# A nanobody against the GOLD domain of SEC14-like protein 5

The starting design, a 126-residue nanobody, lay across several strands and adjoining loops of the GOLD domain of human SEC14-like protein 5.

Target sequence: SETYHSASVLRGAPHEVAVEILEGESVITWDFDILRGDVVFSLYHTKQAPRLGAREPGTRASGQLIDKGWVLGRDYSRVEAPLVCREGESIQGSHVTRWPGVYLLQWQMHSPPSSVACSLPGVDDVLTALHSPGPKCKLLYYCEV

Starting nanobody: EVQLVESGGGVVQPGGSLRLSCAASGFTFSDYKMYWYRQAAGIERELIASINNRGPVYYVDSVKGRFTISRDNSENTMYLQMNSLRAEDTGLYYCARTQYSGPGKITRANPENFYWGQGTLVTVSS

Co-folded model of the target and the binder:
Amino acid sequence: SETYHSASVLRGAPHEVAVEILEGESVITWDFDILRGDVVFSLYHTKQAPRLGAREPGTRASGQLIDKGWVLGRDYSRVEAPLVCREGESIQGSHVTRWPGVYLLQWQMHSPPSSVACSLPGVDDVLTALHSPGPKCKLLYYCEV
Amino acid sequence: EVQLVESGGGVVQPGGSLRLSCAASGFTFSDYKMYWYRQAAGIERELIASINNRGPVYYVDSVKGRFTISRDNSENTMYLQMNSLRAEDTGLYYCARTQYSGPGKITRANPENFYWGQGTLVTVSS
């Protein structure tokens, strides 16, 4: 049986999954749980190839895929409103594609609006802070076409 | 009415095995993602495994390789096979279901709003 994937999201380093759609009117589905921190989920479409390593057959590319030189609205476009997802939430959704090309699921760190001090570390959080560039969000996800 | 009833807990020696069941009623079981949580004394509930309605599973690292989650949609039942049990596995085990599920919609569920069973106690002691 297929398993959920684990991802970490760091400040300035979103986690992204590329799904290639060869024919329009496909359905992309997602199911994710926010284990730590708050994230913003977005879905984008592009006809351009994302910056990727080798891609295996039947496998989706993942990592930090949107090129920093890309301009939203020119090089890629938003196809779902961004969704703020809070720690402990479980999110399921789908999108019916209108166009072929590459769809990008993106999770990026959400800045806390007014409660910066509520980010109290445990022992594991402290160790993570010593070995990473900043706070870290974690999620589990599954997507399919 | 949504109901989740856990069973199969008990007292077992370290290294032993137990199989937990979660009998579900009051909803279309095959449409929902299901979860197992556990709670040791003095600790918040911890997600230990989940199973998507299409089959994908998750395990927390501390149980990976020892526990197996499964579901039988024809019997409206989810299972947790627990092998190689350790003292730190002692606790109250809950099954849970999200408040919302379904393809074609963006849904959001907070664990405080999940449907929860009453729990079944697992004690691992020599």

All structures and binding effects described here were computed, not measured. Numbering is sequential along each chain and follows no antibody scheme.

In CDR1, K33 formed salt bridges with target D31 and D33, and Y35 hydrogen-bonded to target D33 and S90. CDR2 gathered N52, P56, V57 and Y58 around target Y4, while R54 paired with target E144. In CDR3, T107 and A109 made backbone hydrogen bonds with target Q92 and S90, and R108 paired with target E89. Each mutant was built from, and compared with, the best design up to that point, called the working design.

## CDR3 along the target strand

N110R left predicted binding about the same. The asparagine had only grazed target G88 and E89, whereas arginine hydrogen-bonded to the backbone of target E87. P111 meanwhile lost its packing against target G88, and the replacement was not kept.

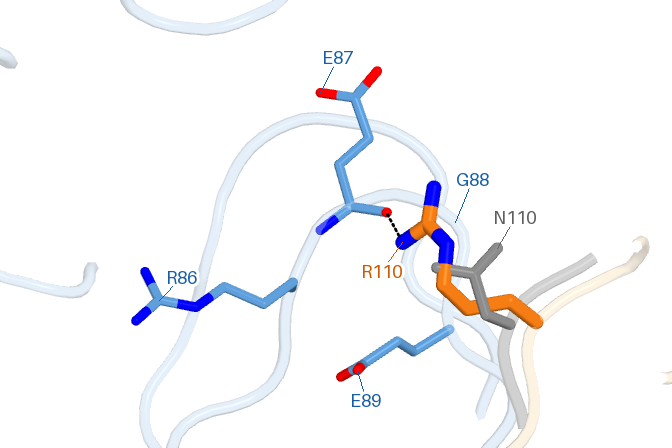
N110R beside target E87 to E89, with the old side chain gray, the new one orange and target residues blue. Here and below, any dashes link polar atoms that lie close in one sampled model; the text follows the consensus of the predictions, so the two can differ.

R108F was predicted to be tolerated, without benefit. Phenylalanine gave up the salt bridge to target E89 and the hydrogen bond to target V84. I106 took over backbone pairing with target Q92, so a rearranged loop may have compensated.

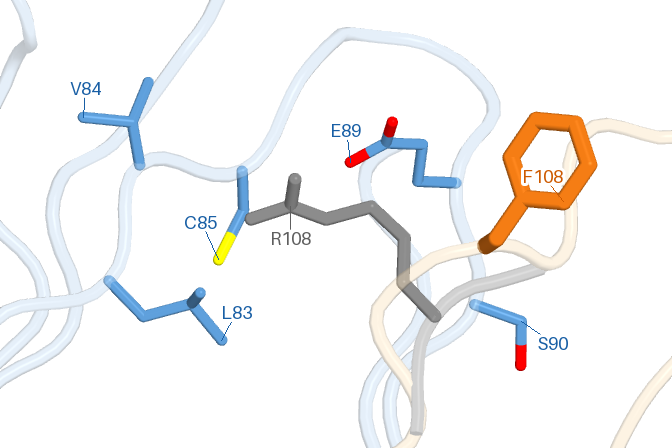
R108F near target L83, V84 and E89.

G102S with T107G was computed to be neutral. Position 102 still only brushed target Q92, and glycine preserved the backbone bond from position 107 to that residue, an interaction that requires no side chain.

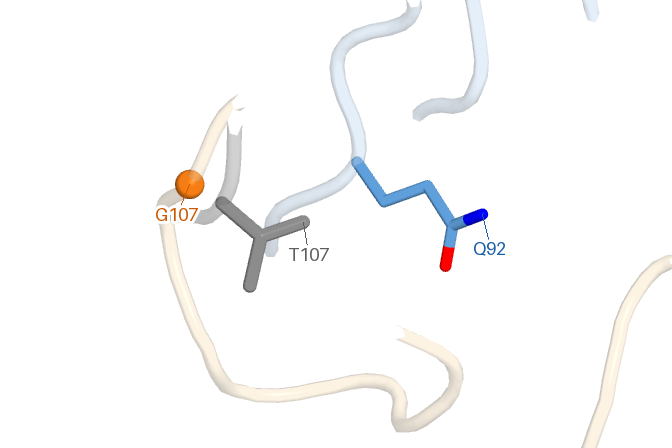
T107G beside target Q92.

T107G with N110R made predicted binding stronger, and this mutant became the working design. G107 retained the bond to target Q92, while R110 reached the backbone of target E87 and rested against target E89. Neither replacement had helped in its earlier setting, suggesting a joint effect that the contacts did not explain.

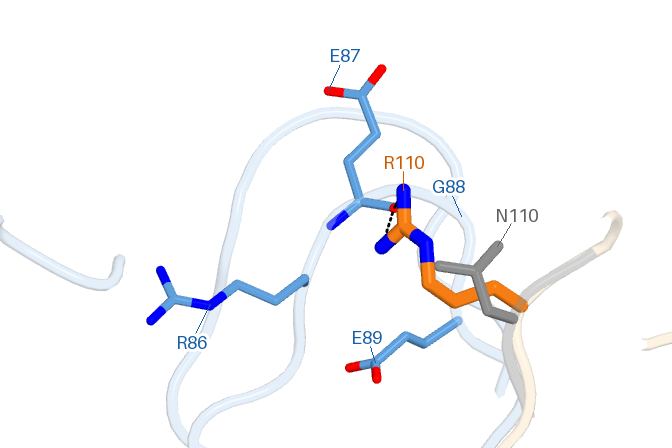
N110R alongside target R86 to E89.

## Backbone pairing and the flanking side chains

The mutant carrying V57T, A109G and F114G was about as likely to bind, by the model, and was set aside. Positions 57 and 109 kept their backbone bonds to the target. Removing the F114 ring cost its contact with target S90, while R108 gained packing against target E89 and I91.

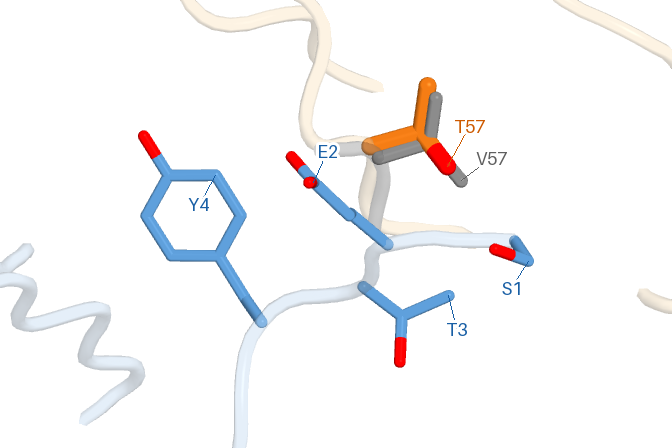
V57T beside target E2, T3 and Y4.

Together, T98H, K105L and A109K were predicted to be severely damaging. A109 had paired with target S90, and T98 and K105 had lain lightly against the same strand. The mutant could not be placed reliably. Crowding by histidine or lysine was plausible, but no single cause could be identified.

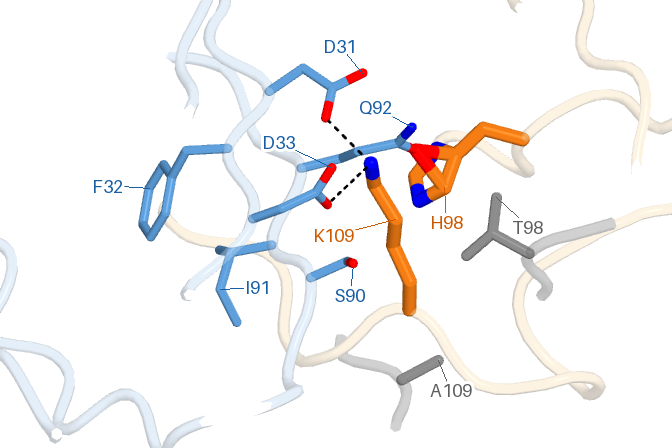
A109K and T98H with target D31, D33, S90 and Q92.

Combining I106L, A109T and R110N left predicted binding essentially unchanged, so the working design stood. Leucine still met target G93, and threonine still paired with target S90. Asparagine lost the bond to target E87, suggesting that this bond was dispensable here.

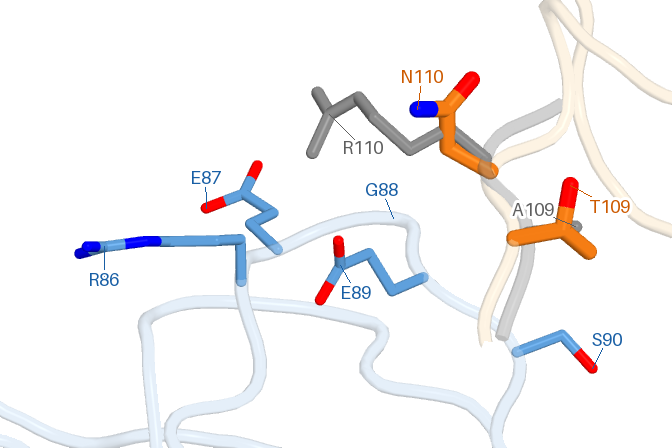
R110N and A109T along target R86 to S90.

Y58F, S101T and P111L were predicted to be tolerated but brought no gain. Phenylalanine covered target Y4 and L140 as tyrosine had, so the ring probably mattered more than its hydroxyl. Position 101 stayed marginal, and leucine touched target G88 more loosely than proline had.

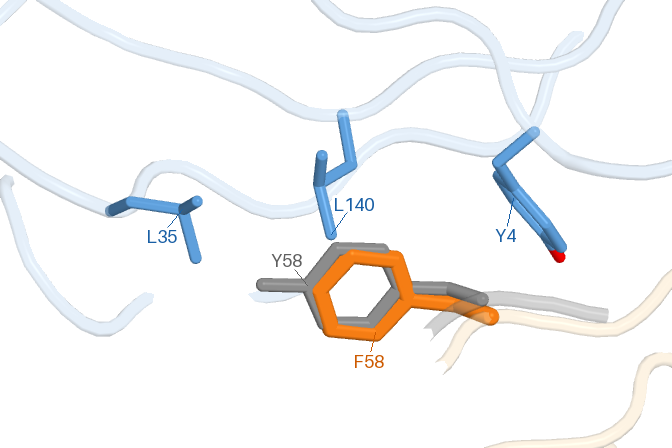
Y58F among target Y4, L35 and L140.

T98Q, S101V and P111T were computed to be neutral as a group. Previously faint contacts became a hydrogen bond from Q98 to target S90 and packing of V101 against target Q92, while T111 hydrogen-bonded to target G88. Losses at K33 and R110 may have offset these additions.

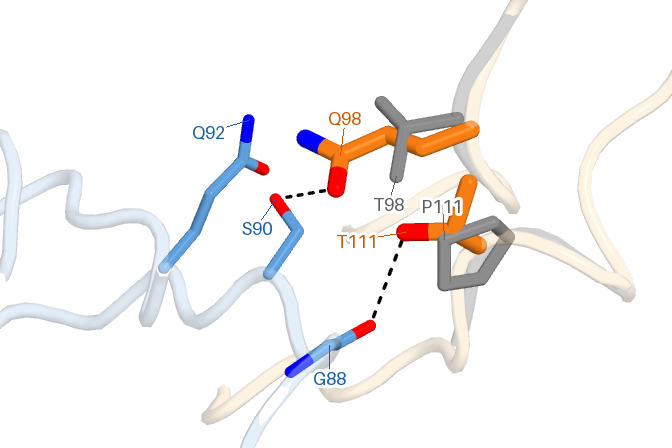
T98Q and P111T near target G88, S90 and Q92.

## The CDR3 turn near target Q92

With G102N, predicted binding was weaker. Asparagine hydrogen-bonded to target Q92, which glycine had hardly reached, but K33 lost its packing against target Y4 and D31. Since serine had been tolerated in an earlier pair, the larger amide may have disturbed how the nanobody sat.

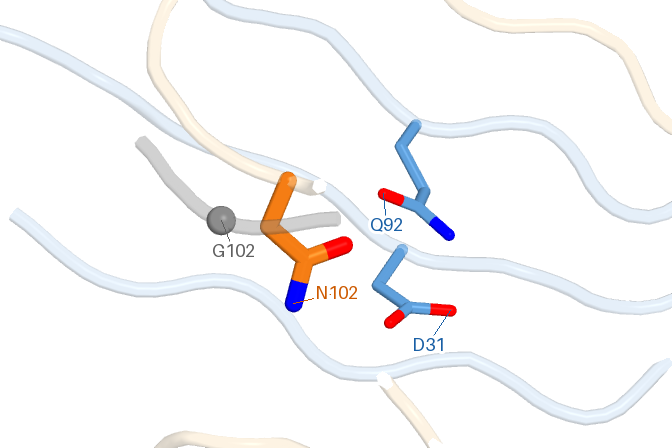
G102N with target D31 and Q92.

P103L, G104T and G107I together were computed to be slightly unfavorable. Positions 103 and 104 made little contact before or after. Isoleucine kept the backbone bond to target Q92 and added packing there, but K33 and Y58 no longer packed against target Y4, perhaps a poor exchange.

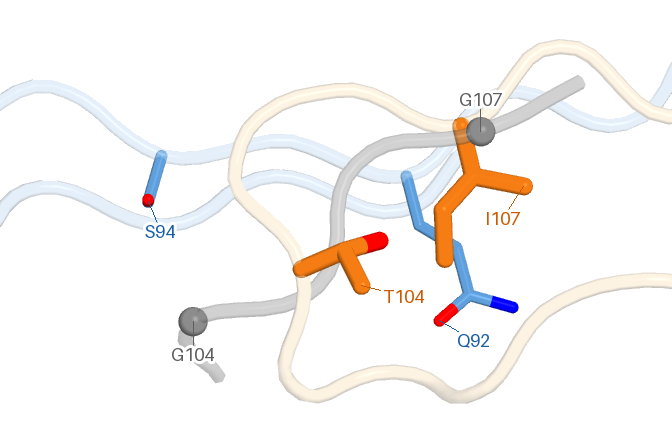
G107I and G104T beside target Q92 and S94.

## CDR1 and CDR2 at target Y4 and D31

N52V, P56I and K105N made the nanobody far less likely to bind, by the model. Isoleucine retained proline's contacts, and position 105 remained peripheral. Valine still touched target Y4 but could not reproduce asparagine's hydrogen bonds to target Y4 and D31, a likely cost, although N52V was not tested alone.

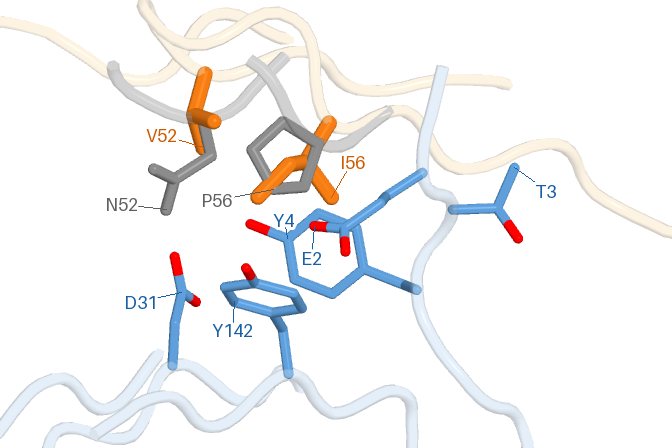
P56I and N52V among target E2, Y4, D31 and Y142.

For K33Q, N52V and R108Y combined, predicted binding was far weaker, and no dependable binding arrangement emerged. The original residues had engaged target D31, D33 and E89. Removing two positive charges and a hydrogen-bonding amide probably left this acidic surface poorly matched.

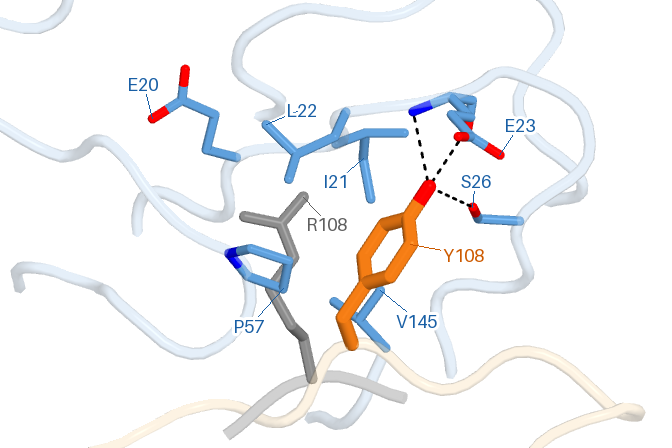
R108Y, with the old binder laid onto the new pose, near target E20, L22 and E23.

## CDR3 across target E87 to Q92

K105L, I106P and P111R were predicted to be highly advantageous, and all three entered the working design. Where P111 had simply rested against target G88, arginine added a backbone bond to it and a salt bridge to target E87. The L105 backbone bonded to target Q92, and Y100 engaged target S90. P106 made less contact than isoleucine had, but may have stiffened the loop. The individual contributions were not separated.

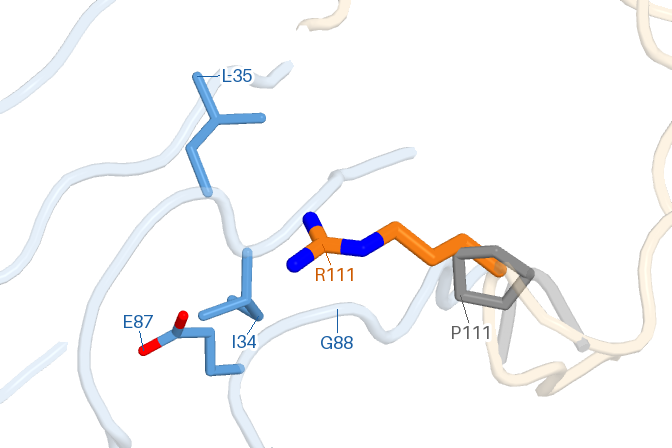
P111R beside target E87 and G88.

F114Y made predicted binding slightly weaker. Either ring lay against target S90, so the hydroxyl added no new contact, and R111 lost its salt bridge to target E87, possibly explaining the small decline.

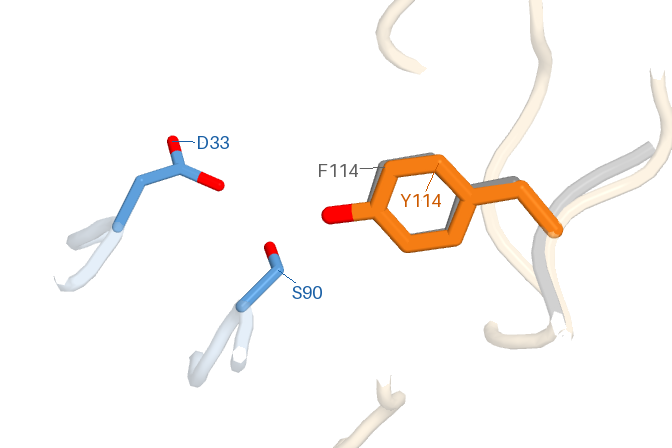
F114Y near target D33 and S90.

R108Y alone was computed to be highly unfavorable. Tyrosine hydrogen-bonded to target E89 but lost arginine's salt bridge there and its contacts with target V84 and I91. Y100 also lost its hold on target S90 and Q92. Because phenylalanine had been tolerated in the starting design, the need for arginine seemed to depend on the remodelled loop.

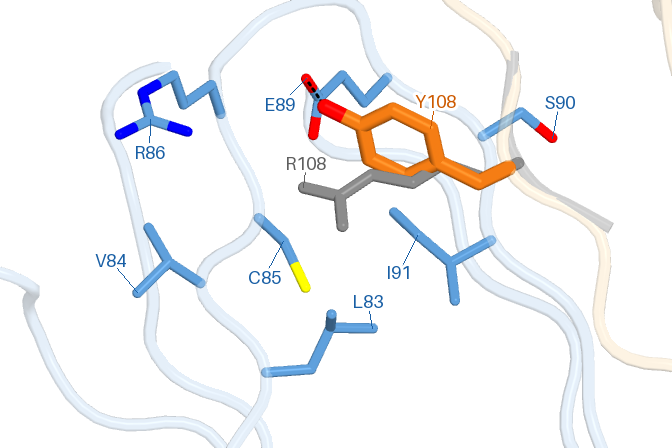
R108Y among target V84, E89 and I91.

P103L alone was predicted to be advantageous and was carried forward. Both residues merely skimmed target Q92, so direct contact did not explain the gain. Y100 acquired a bond to the backbone of target I91 as G102 lost one to target Q92, suggesting that the loop settled differently without proline.

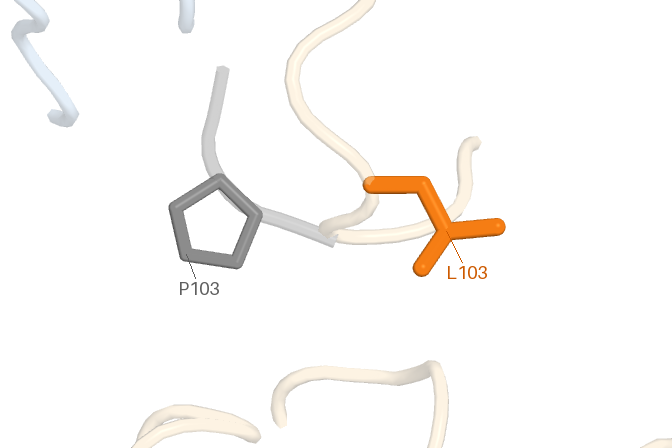
P103L, with the old binder laid onto the new pose and no target residue close enough to draw.

## CDR2 at the ends of the target chain

R54Y, V57F and G107M left the nanobody less likely to bind, by the model. Phenylalanine added packing along target S1 to T3, and methionine against target Q92. However, tyrosine gave up the salt bridge to target E144, and N52 lost its bond to target D31. These polar losses may have outweighed the extra packing.

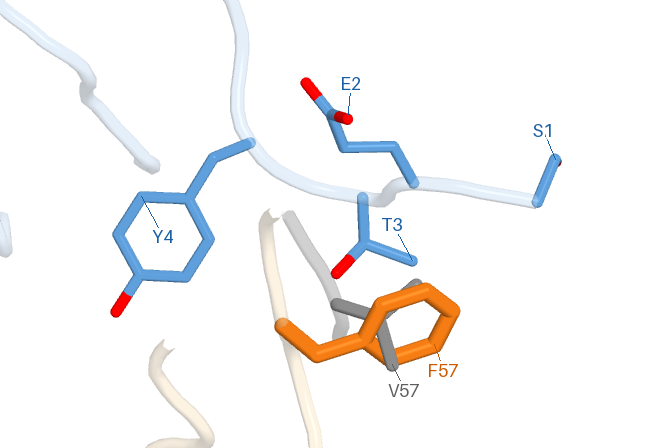
V57F beside target S1 to Y4.

## The whole interface

The best design carried P103L, K105L, I106P, T107G, N110R and P111R. Its predicted binding was far stronger than that of the starting design, and its interface was modelled with confidence.

Final nanobody: EVQLVESGGGVVQPGGSLRLSCAASGFTFSDYKMYWYRQAAGIERELIASINNRGPVYYVDSVKGRFTISRDNSENTMYLQMNSLRAEDTGLYYCARTQYSGLGLPGRARRENFYWGQGTLVTVSS

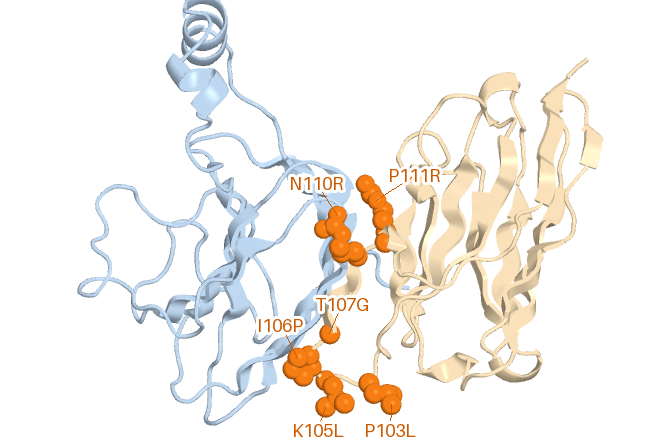
The final complex, with the target pale blue, the binder pale orange and side chains that differ from the start as orange spheres.

The predictions favored a binder that met the target's acidic residues with positive charge: K33 at target D31 and D33, R54 at target E144, R108 at target E89 and R111 at target E87. Around target Y4, they favored a hydrogen-bonding amide at binder position 52 and accepted either aromatic ring tried at 58. Binder Y35 and Y100 supplied hydrogen bonds to target S90.

Backbone pairing through binder positions 57, 107 and 109 carried much of the remaining interface and was compatible with small side chains. The predictions argued against tyrosine at 108 in the remodelled loop, asparagine at 102 and, mildly, tyrosine at 114. Combined replacements also cautioned, less conclusively, against bulk at 107 or 109 and against removing the charged or polar groups at 33, 52 and 54. Added contacts often brought no predicted benefit when established ones were lost in exchange.